Design review of a minibinder against GldC

The starting design is an 87-residue minibinder that lays a four-stranded sheet against the helices of gliding motility protein GldC, from Bacteroidota.

Target sequence: MDKITKTSTINITVGLDDHNVPVSIAWLSDDGPTAGKTQPGKAMLLSLFDSESLDTLKIDLWTKDMQVKEMDRFFYQTLRALTETYFKATQNQDLAEAMQSFVQYFGEKTEIVPPLKKG

Starting design: MSQEEKREKTLADLEAYLDEKLEKGEIDAYYAAIDGNYVEAYLVKEINGKEKIAFVLFSVTEDGKKEVQGLMATSENLLAIVEEFLQ

Co-folded model of the target and the binder:
Amino acid sequence: MDKITKTSTINITVGLDDHNVPVSIAWLSDDGPTAGKTQPGKAMLLSLFDSESLDTLKIDLWTKDMQVKEMDRFFYQTLRALTETYFKATQNQDLAEAMQSFVQYFGEKTEIVPPLKKG
Amino acid sequence: MSQEEKREKTLADLEAYLDEKLEKGEIDAYYAAIDGNYVEAYLVKEINGKEKIAFVLFSVTEDGKKEVQGLMATSENLLAIVEEFLQ
Repeated sequence: MDKITKTSTINITVGLDDHNVPVSIAWLSDDGPTAGKTQPGKAMLLSLFDSESLDTLKIDLWTKDMQVKEMDRFFYQTLRALTETYFKATQNQDLAEAMQSFVQYFGEKTEIVPPLKKG
Repeated sequence: MSQEEKREKTLADLEAYLDEKLEKGEIDAYYAAIDGNYVEAYLVKEINGKEKIAFVLFSVTEDGKKEVQGLMATSENLLAIVEEFLQ
């Protein structure tokens, strides 16, 4: 087992209204380009792969003022990032190509991106 | 020049670059756009009967350099095309 030589903390604070609906999300990290500076957010998709159960735990939330077009953009960007992460982790070209094809389809159907320009 | 203007100029340069690649048959299709503070592009080329892809997401720094946030390619040729523009 590898020893821990440093730790890094990510803090997420969710502001709730009197009906426990999120109205603000703020996050702060020890590392990275925004280290030490609280950053605002409107939505969060948190996935934790439990090392014992091998189940994926999900904590997903968004603020009351999140708009449908913002959700479409958020999901488009998330799917795009997941495709890259999956490819980097597995080197599975066929699945990465299929995932990216779906990302393009999603972007077109939600009108976040135009159709591909072809020769 | 504002950051927005730098991004718009960079997108225009990227579109011109990719239009040339499309005309020469080096790619079959592409998409490029501004996504917030980033410029993104997605390239497609059929190689040996299979559809190969590349995707890049980058920002333009205050001194005009390109800082890569994401990059994926399933073809060496498509990777080279993307990396050439990023220089």

The binder's Asp35 and Glu40 face a basic patch around target Arg73 and Arg80, while its Ile53, Met72 and Thr74 cover the surface from target Thr83 to Gln100. Its first strand and first helix hold the target's C-terminal tail, Val113 to Gly119, partly through backbone hydrogen bonds. All structures here are modeled, and the effects on binding are estimates that no experiment has tested. Each variant makes one swap in the incumbent, the best design so far, and is compared with it.

1. Asp19Ser removes a carboxylate in the first helix that forms a salt bridge with target Lys117. The predicted consequence is preserved binding, and the incumbent stays. Ser19 has no steady partner, and binder Leu22 and Asp28 lose some contact with the tail. Binder Glu15 takes up a salt bridge with Lys117, which may compensate.

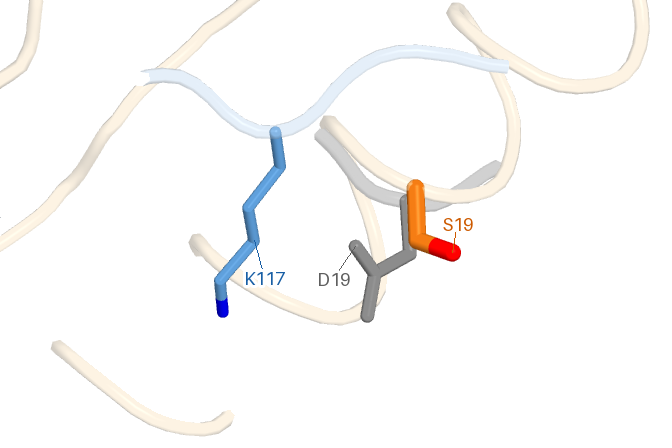
Asp19Ser beside target Lys117, with the old side chain in gray, the new one in orange and the target in blue. The close-ups each come from a single predicted structure, whose polar contacts are dashed; the text goes by what most predictions agree on, which may be fewer bonds.

2. Phe55Arg replaces a ring in the third strand that rests against target Arg80. Due to this swap, the modeled interaction is reinforced, and the variant becomes the incumbent. Arg55 still lies along Arg80, and adds a salt bridge to target Glu84 and hydrogen bonds to target Gln100 and the Arg80 backbone. These polar contacts plausibly outweigh the cost of bringing two positive charges together.

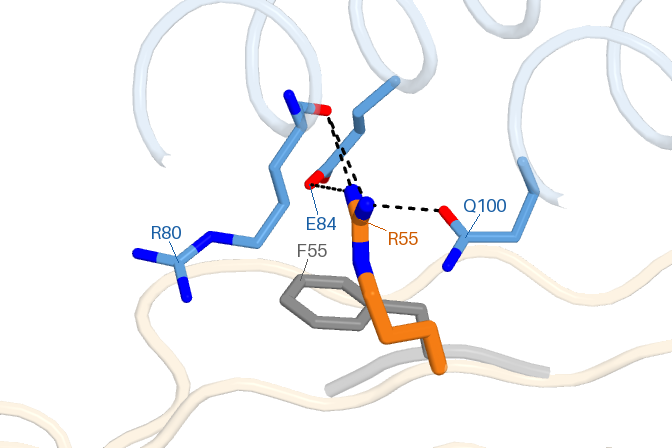
Phe55Arg with target Arg80, Glu84 and Gln100.

3. Glu46Asn shortens and neutralizes a second-strand residue that has no lasting contact with the target. Under this swap, predicted affinity holds steady, and Glu46 stays. Asn46 finds no partner either, which probably explains the indifference, although binder Glu40 settles against target Tyr76.

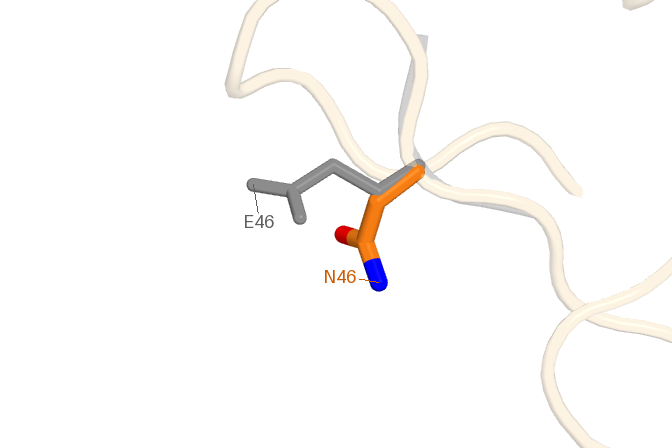
Glu46Asn, with no target residue near enough to draw.

4. Leu71Val alters a fourth-strand residue whose backbone hydrogen-bonds to target Glu84. The computed result is unchanged binding, so Leu71 remains. Val71 makes the same bond, which apparently tolerates a smaller, beta-branched side chain because it comes from the main chain.

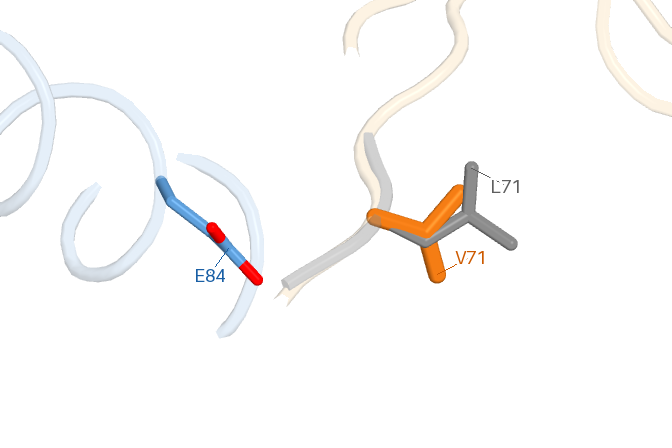
Leu71Val with target Glu84.

5. Ile53Lys puts a charge in the third strand, where isoleucine nestles against target Glu97 and Gln100. Due to the swap, the predicted interaction is undermined, and Ile53 is kept. Lys53 trades that packing for hydrogen bonds to target Ser101 and the Glu97 backbone. Among other shifts, binder Lys52 and Thr74 lose contacts with target Gln93. A flexible, charged chain seems a poor substitute for compact nonpolar packing here.

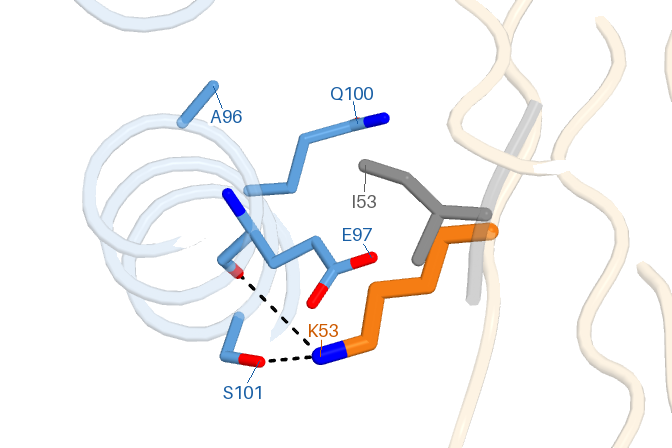
Ile53Lys with target Ala96, Glu97, Gln100 and Ser101.

6. Glu40Gln neutralizes a second-strand residue that hydrogen-bonds to target Tyr76 and lies against target Arg80 in a salt bridge. Under this swap, computed affinity stays level, and the incumbent stands. Gln40 hydrogen-bonds to both Tyr76 and Arg80, suggesting that a neutral polar group can stand in for the charge.

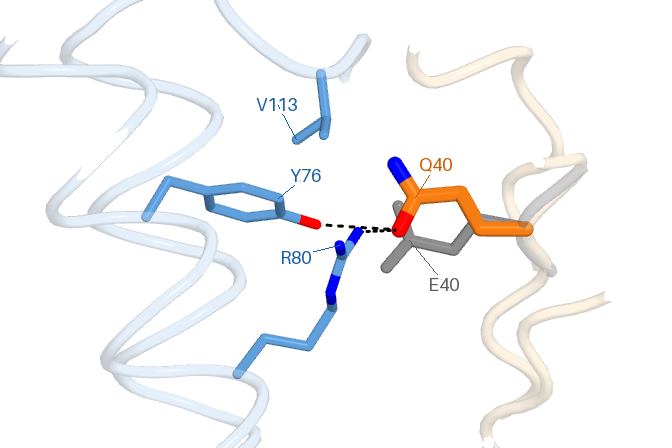
Glu40Gln with target Tyr76, Arg80 and Val113.

7. Thr74His enlarges a loop residue that touches target Phe87, Gln93 and Glu97 and hydrogen-bonds to the last. The predicted consequence is weakened binding, so Thr74 stays. His74 keeps the Gln93 and Glu97 contacts and bonds to Gln93 through its own backbone, but leaves Phe87. Binder Lys50, Lys52 and Ile53 lose contacts with target Asp94, Gln93 and Glu97, respectively. The ring may be too bulky to fit without unsettling its neighbors.

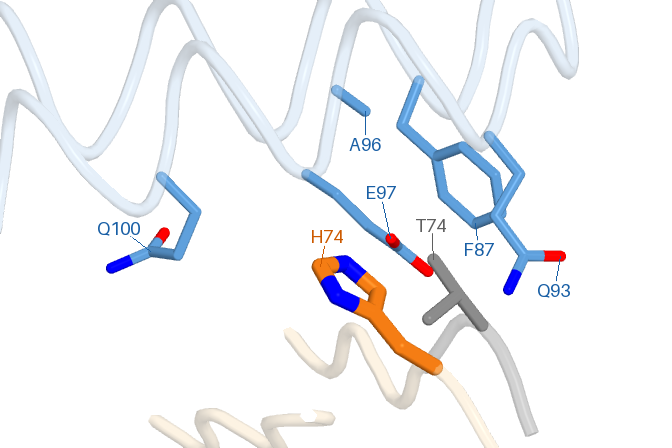
Thr74His with target Phe87, Gln93, Ala96, Glu97 and Gln100.

8. Glu40Asp trims a methylene from the acid that engages target Tyr76 and Arg80. Due to this swap, the computed interaction is strengthened, and Asp40 joins Arg55 in the incumbent. Asp40 keeps the packing and salt bridge with Arg80. The Tyr76 bond is absent here, though it appears in later models of the same design. The shorter chain may suit the spacing better or lose less freedom on binding, but no added contact explains the gain.

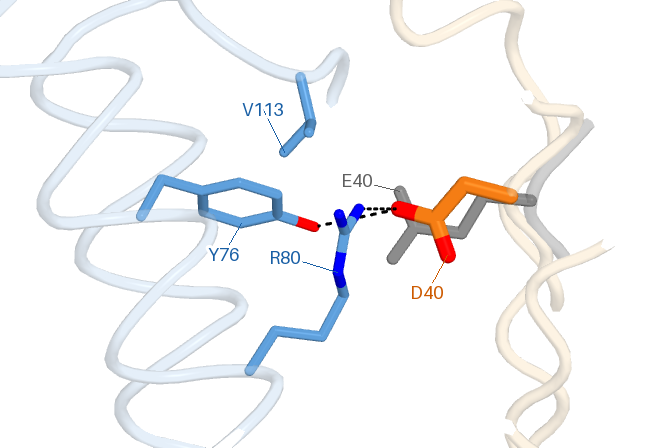
Glu40Asp with target Tyr76, Arg80 and Val113.

9. Tyr31Met replaces a first-strand ring that leans on Val113 and Pro114 of the target's tail. Under this swap, predicted affinity goes up, and Met31 is carried forward. It keeps both contacts and also reaches target Gln104. A flexible nonpolar chain probably fits between the target's helix and tail better than a rigid ring does.

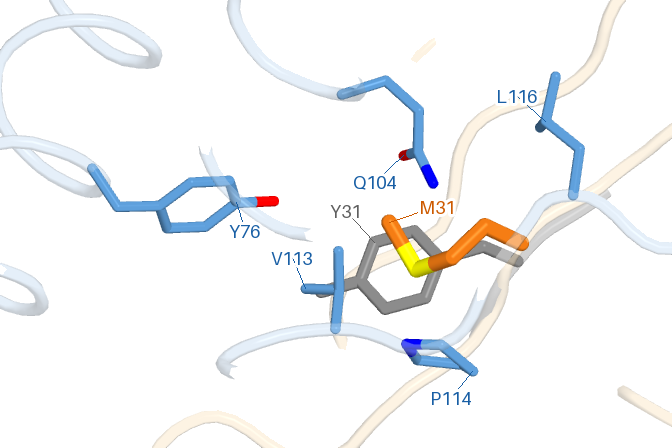
Tyr31Met with target Tyr76, Gln104, Val113, Pro114 and Leu116.

10. Leu71Phe brings an aromatic ring to the position whose backbone bonds to target Glu84. The modeled consequence is preserved binding, and the swap is not adopted. The bond persists and binder Met72 regains a contact with target Gln100, but the ring finds no partner. As with valine, the main chain appears to do the work.

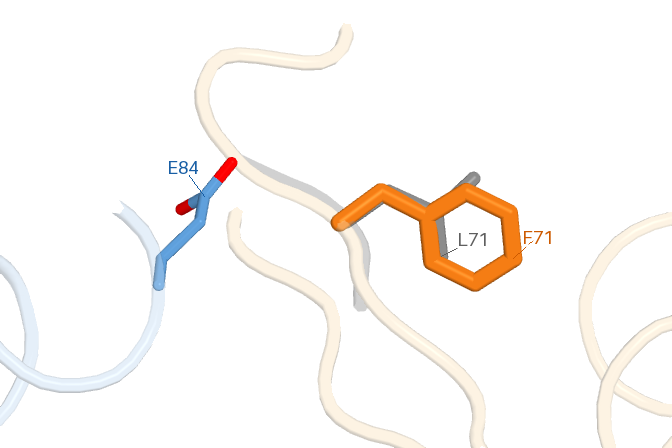
Leu71Phe with target Glu84.

11. Asp40Asn takes the charge from the residue that bonds to target Tyr76 and pairs with target Arg80. With this swap, the predicted interaction is undisturbed, and Asp40 remains. Asn40 gives up the salt bridge but keeps the Tyr76 bond and still rests on Arg80. Each amide performs like the acid of its own length, so reach seems to matter more than negative charge.

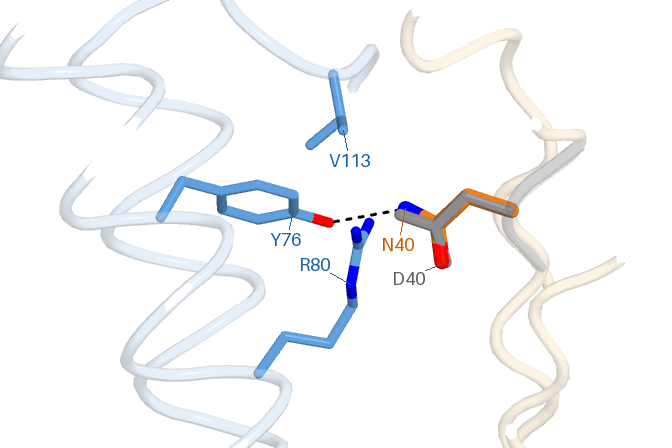
Asp40Asn with target Tyr76, Arg80 and Val113.

12. Tyr30Trp enlarges a first-strand residue that lies against target Lys117 and pairs with it backbone to backbone. Under this swap, expected affinity holds steady, and Tyr30 stays. Trp30 reproduces both interactions, so the extra ring area seems to go unused.

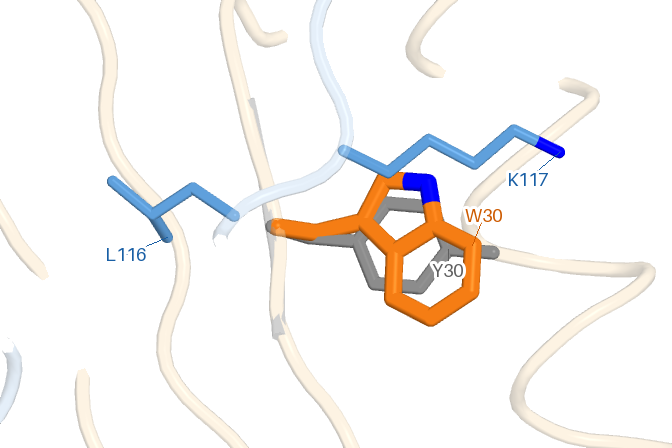
Tyr30Trp with target Leu116 and Lys117.

13. Asp40Arg lengthens the partner of target Tyr76 and Arg80 and reverses its charge. The predicted consequence is greatly weakened binding, and Asp40 is retained. Arg40 touches Tyr76 without the hydrogen bond and sets a positive charge beside Arg80. Binder Asp35, Leu57 and Leu71 also lose contacts with target Gln77, Arg80 and Glu84, respectively. Repulsion and bulk likely disturb the whole patch, and unlike binder Arg55, this arginine gains no offsetting salt bridge.

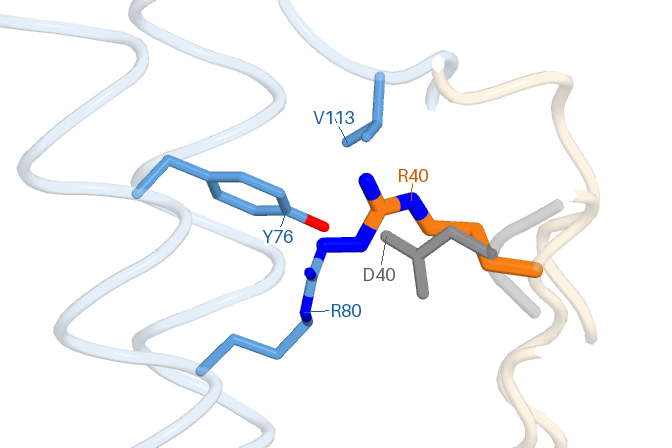
Asp40Arg with target Tyr76, Arg80 and Val113.

14. Ala29Gln extends a small first-strand residue in contact with target Leu116 and Lys118. The swap leaves the modeled interaction undisturbed, and Ala29 stays. Gln29 meets the same residues without adding a hydrogen bond, suggesting spare room but little for an amide to gain.

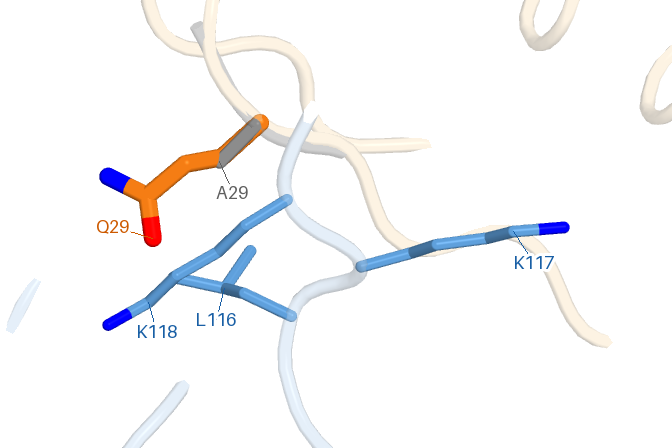
Ala29Gln with target Leu116, Lys117 and Lys118.

15. Glu51Gln neutralizes a third-strand residue that only grazes target Glu97. Under this swap, computed affinity is about the same, and the incumbent stands. Gln51 is just as peripheral, so any repulsion between the two glutamates is probably small.

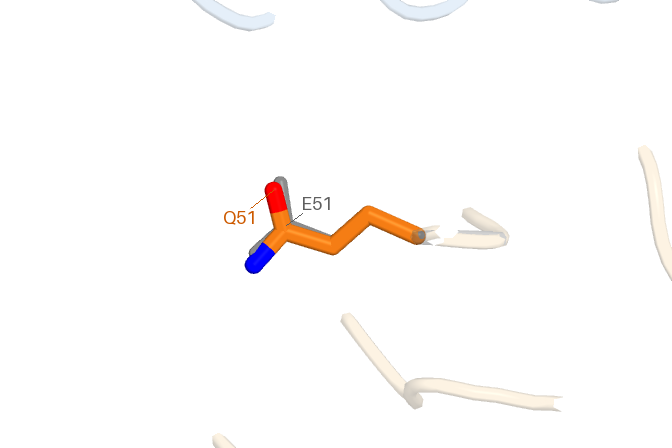
Glu51Gln, with no target residue close enough to show.

16. Gly36Glu adds an acidic side chain to a loop position at the edge of contact with target Arg73. The expected consequence is preserved binding, and Gly36 remains. Glu36 still only brushes Arg73, and the opposite charges form no steady salt bridge, which may be why nothing is gained.

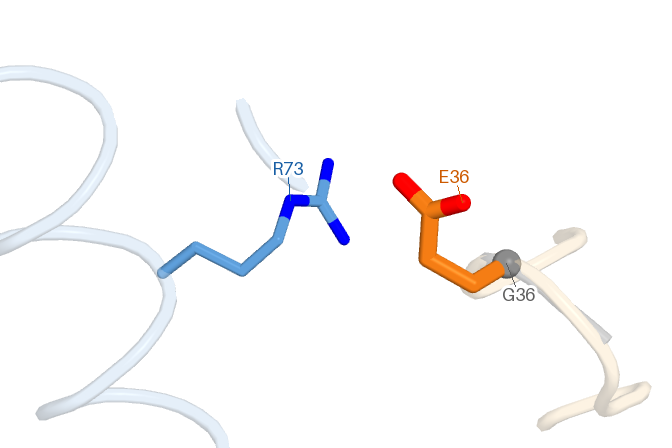
Gly36Glu with target Arg73.

17. Met72Leu puts a branched chain in the fourth strand, where methionine covers target Thr83 and Phe87. With this swap, the predicted interaction is essentially unchanged, so Met72 stays. Leu72 covers the same residues and touches target Glu84 as well. Either nonpolar chain appears adequate for this surface.

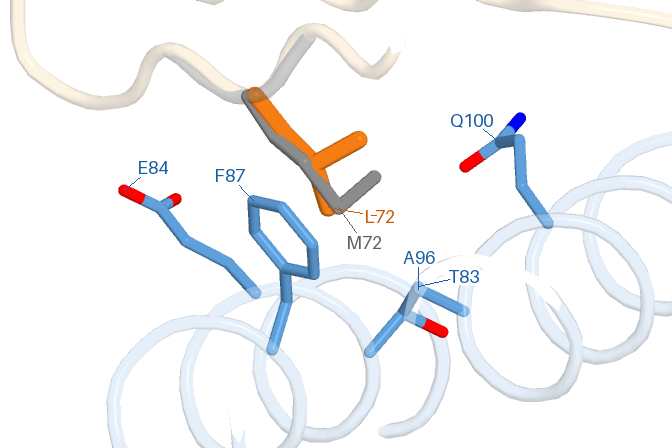
Met72Leu with target Thr83, Glu84, Phe87, Ala96 and Gln100.

18. Glu51Thr places a short, beta-branched residue where glutamate skims target Glu97. Under this swap, modeled affinity holds steady, and Glu51 is kept. Thr51 stays on the fringe of the interface, the likely reason it matters little. A new contact between binder Val44 and target Leu116 brings no evident benefit.

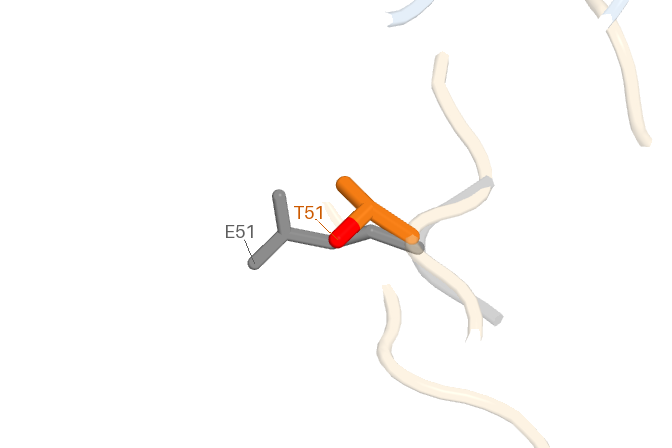
Glu51Thr, with no target residue within drawing range.

The best design overall is Tyr31Met/Glu40Asp/Phe55Arg. It is predicted to bind far better than the starting design, and its interface is modeled with confidence.

Final design: MSQEEKREKTLADLEAYLDEKLEKGEIDAYMAAIDGNYVDAYLVKEINGKEKIARVLFSVTEDGKKEVQGLMATSENLLAIVEEFLQ

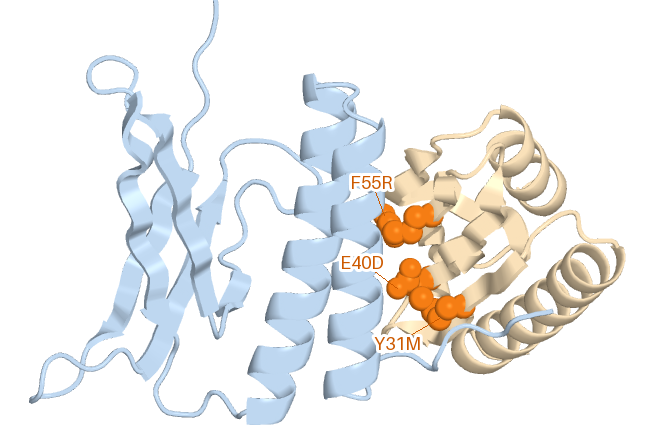
The final complex, with the target in pale blue, the binder in pale orange and the side chains from Tyr31Met/Glu40Asp/Phe55Arg as orange spheres.

The predictions favor a binder that surrounds target Arg80, here with positions 35, 40, 55 and 57. Position 40 does best with a short polar side chain, aspartate or asparagine, and arginine there is the clearest thing to avoid. Position 55 prefers arginine to phenylalanine. The final model keeps it against target Arg80 and Gln100 but lacks its earlier salt bridge to target Glu84, so that bridge is an uncertain explanation.

Farther along the target's helices, the models favor compact packing: isoleucine over lysine at binder position 53, threonine over histidine at 74, and either methionine or leucine at 72. At the target's tail, they favor methionine over tyrosine at binder position 31, next to the backbone pairing made by position 30. The swaps tried at binder positions 19, 29, 30, 36, 46, 51 and 71 leave predicted binding about the same, so these appear to offer the most freedom.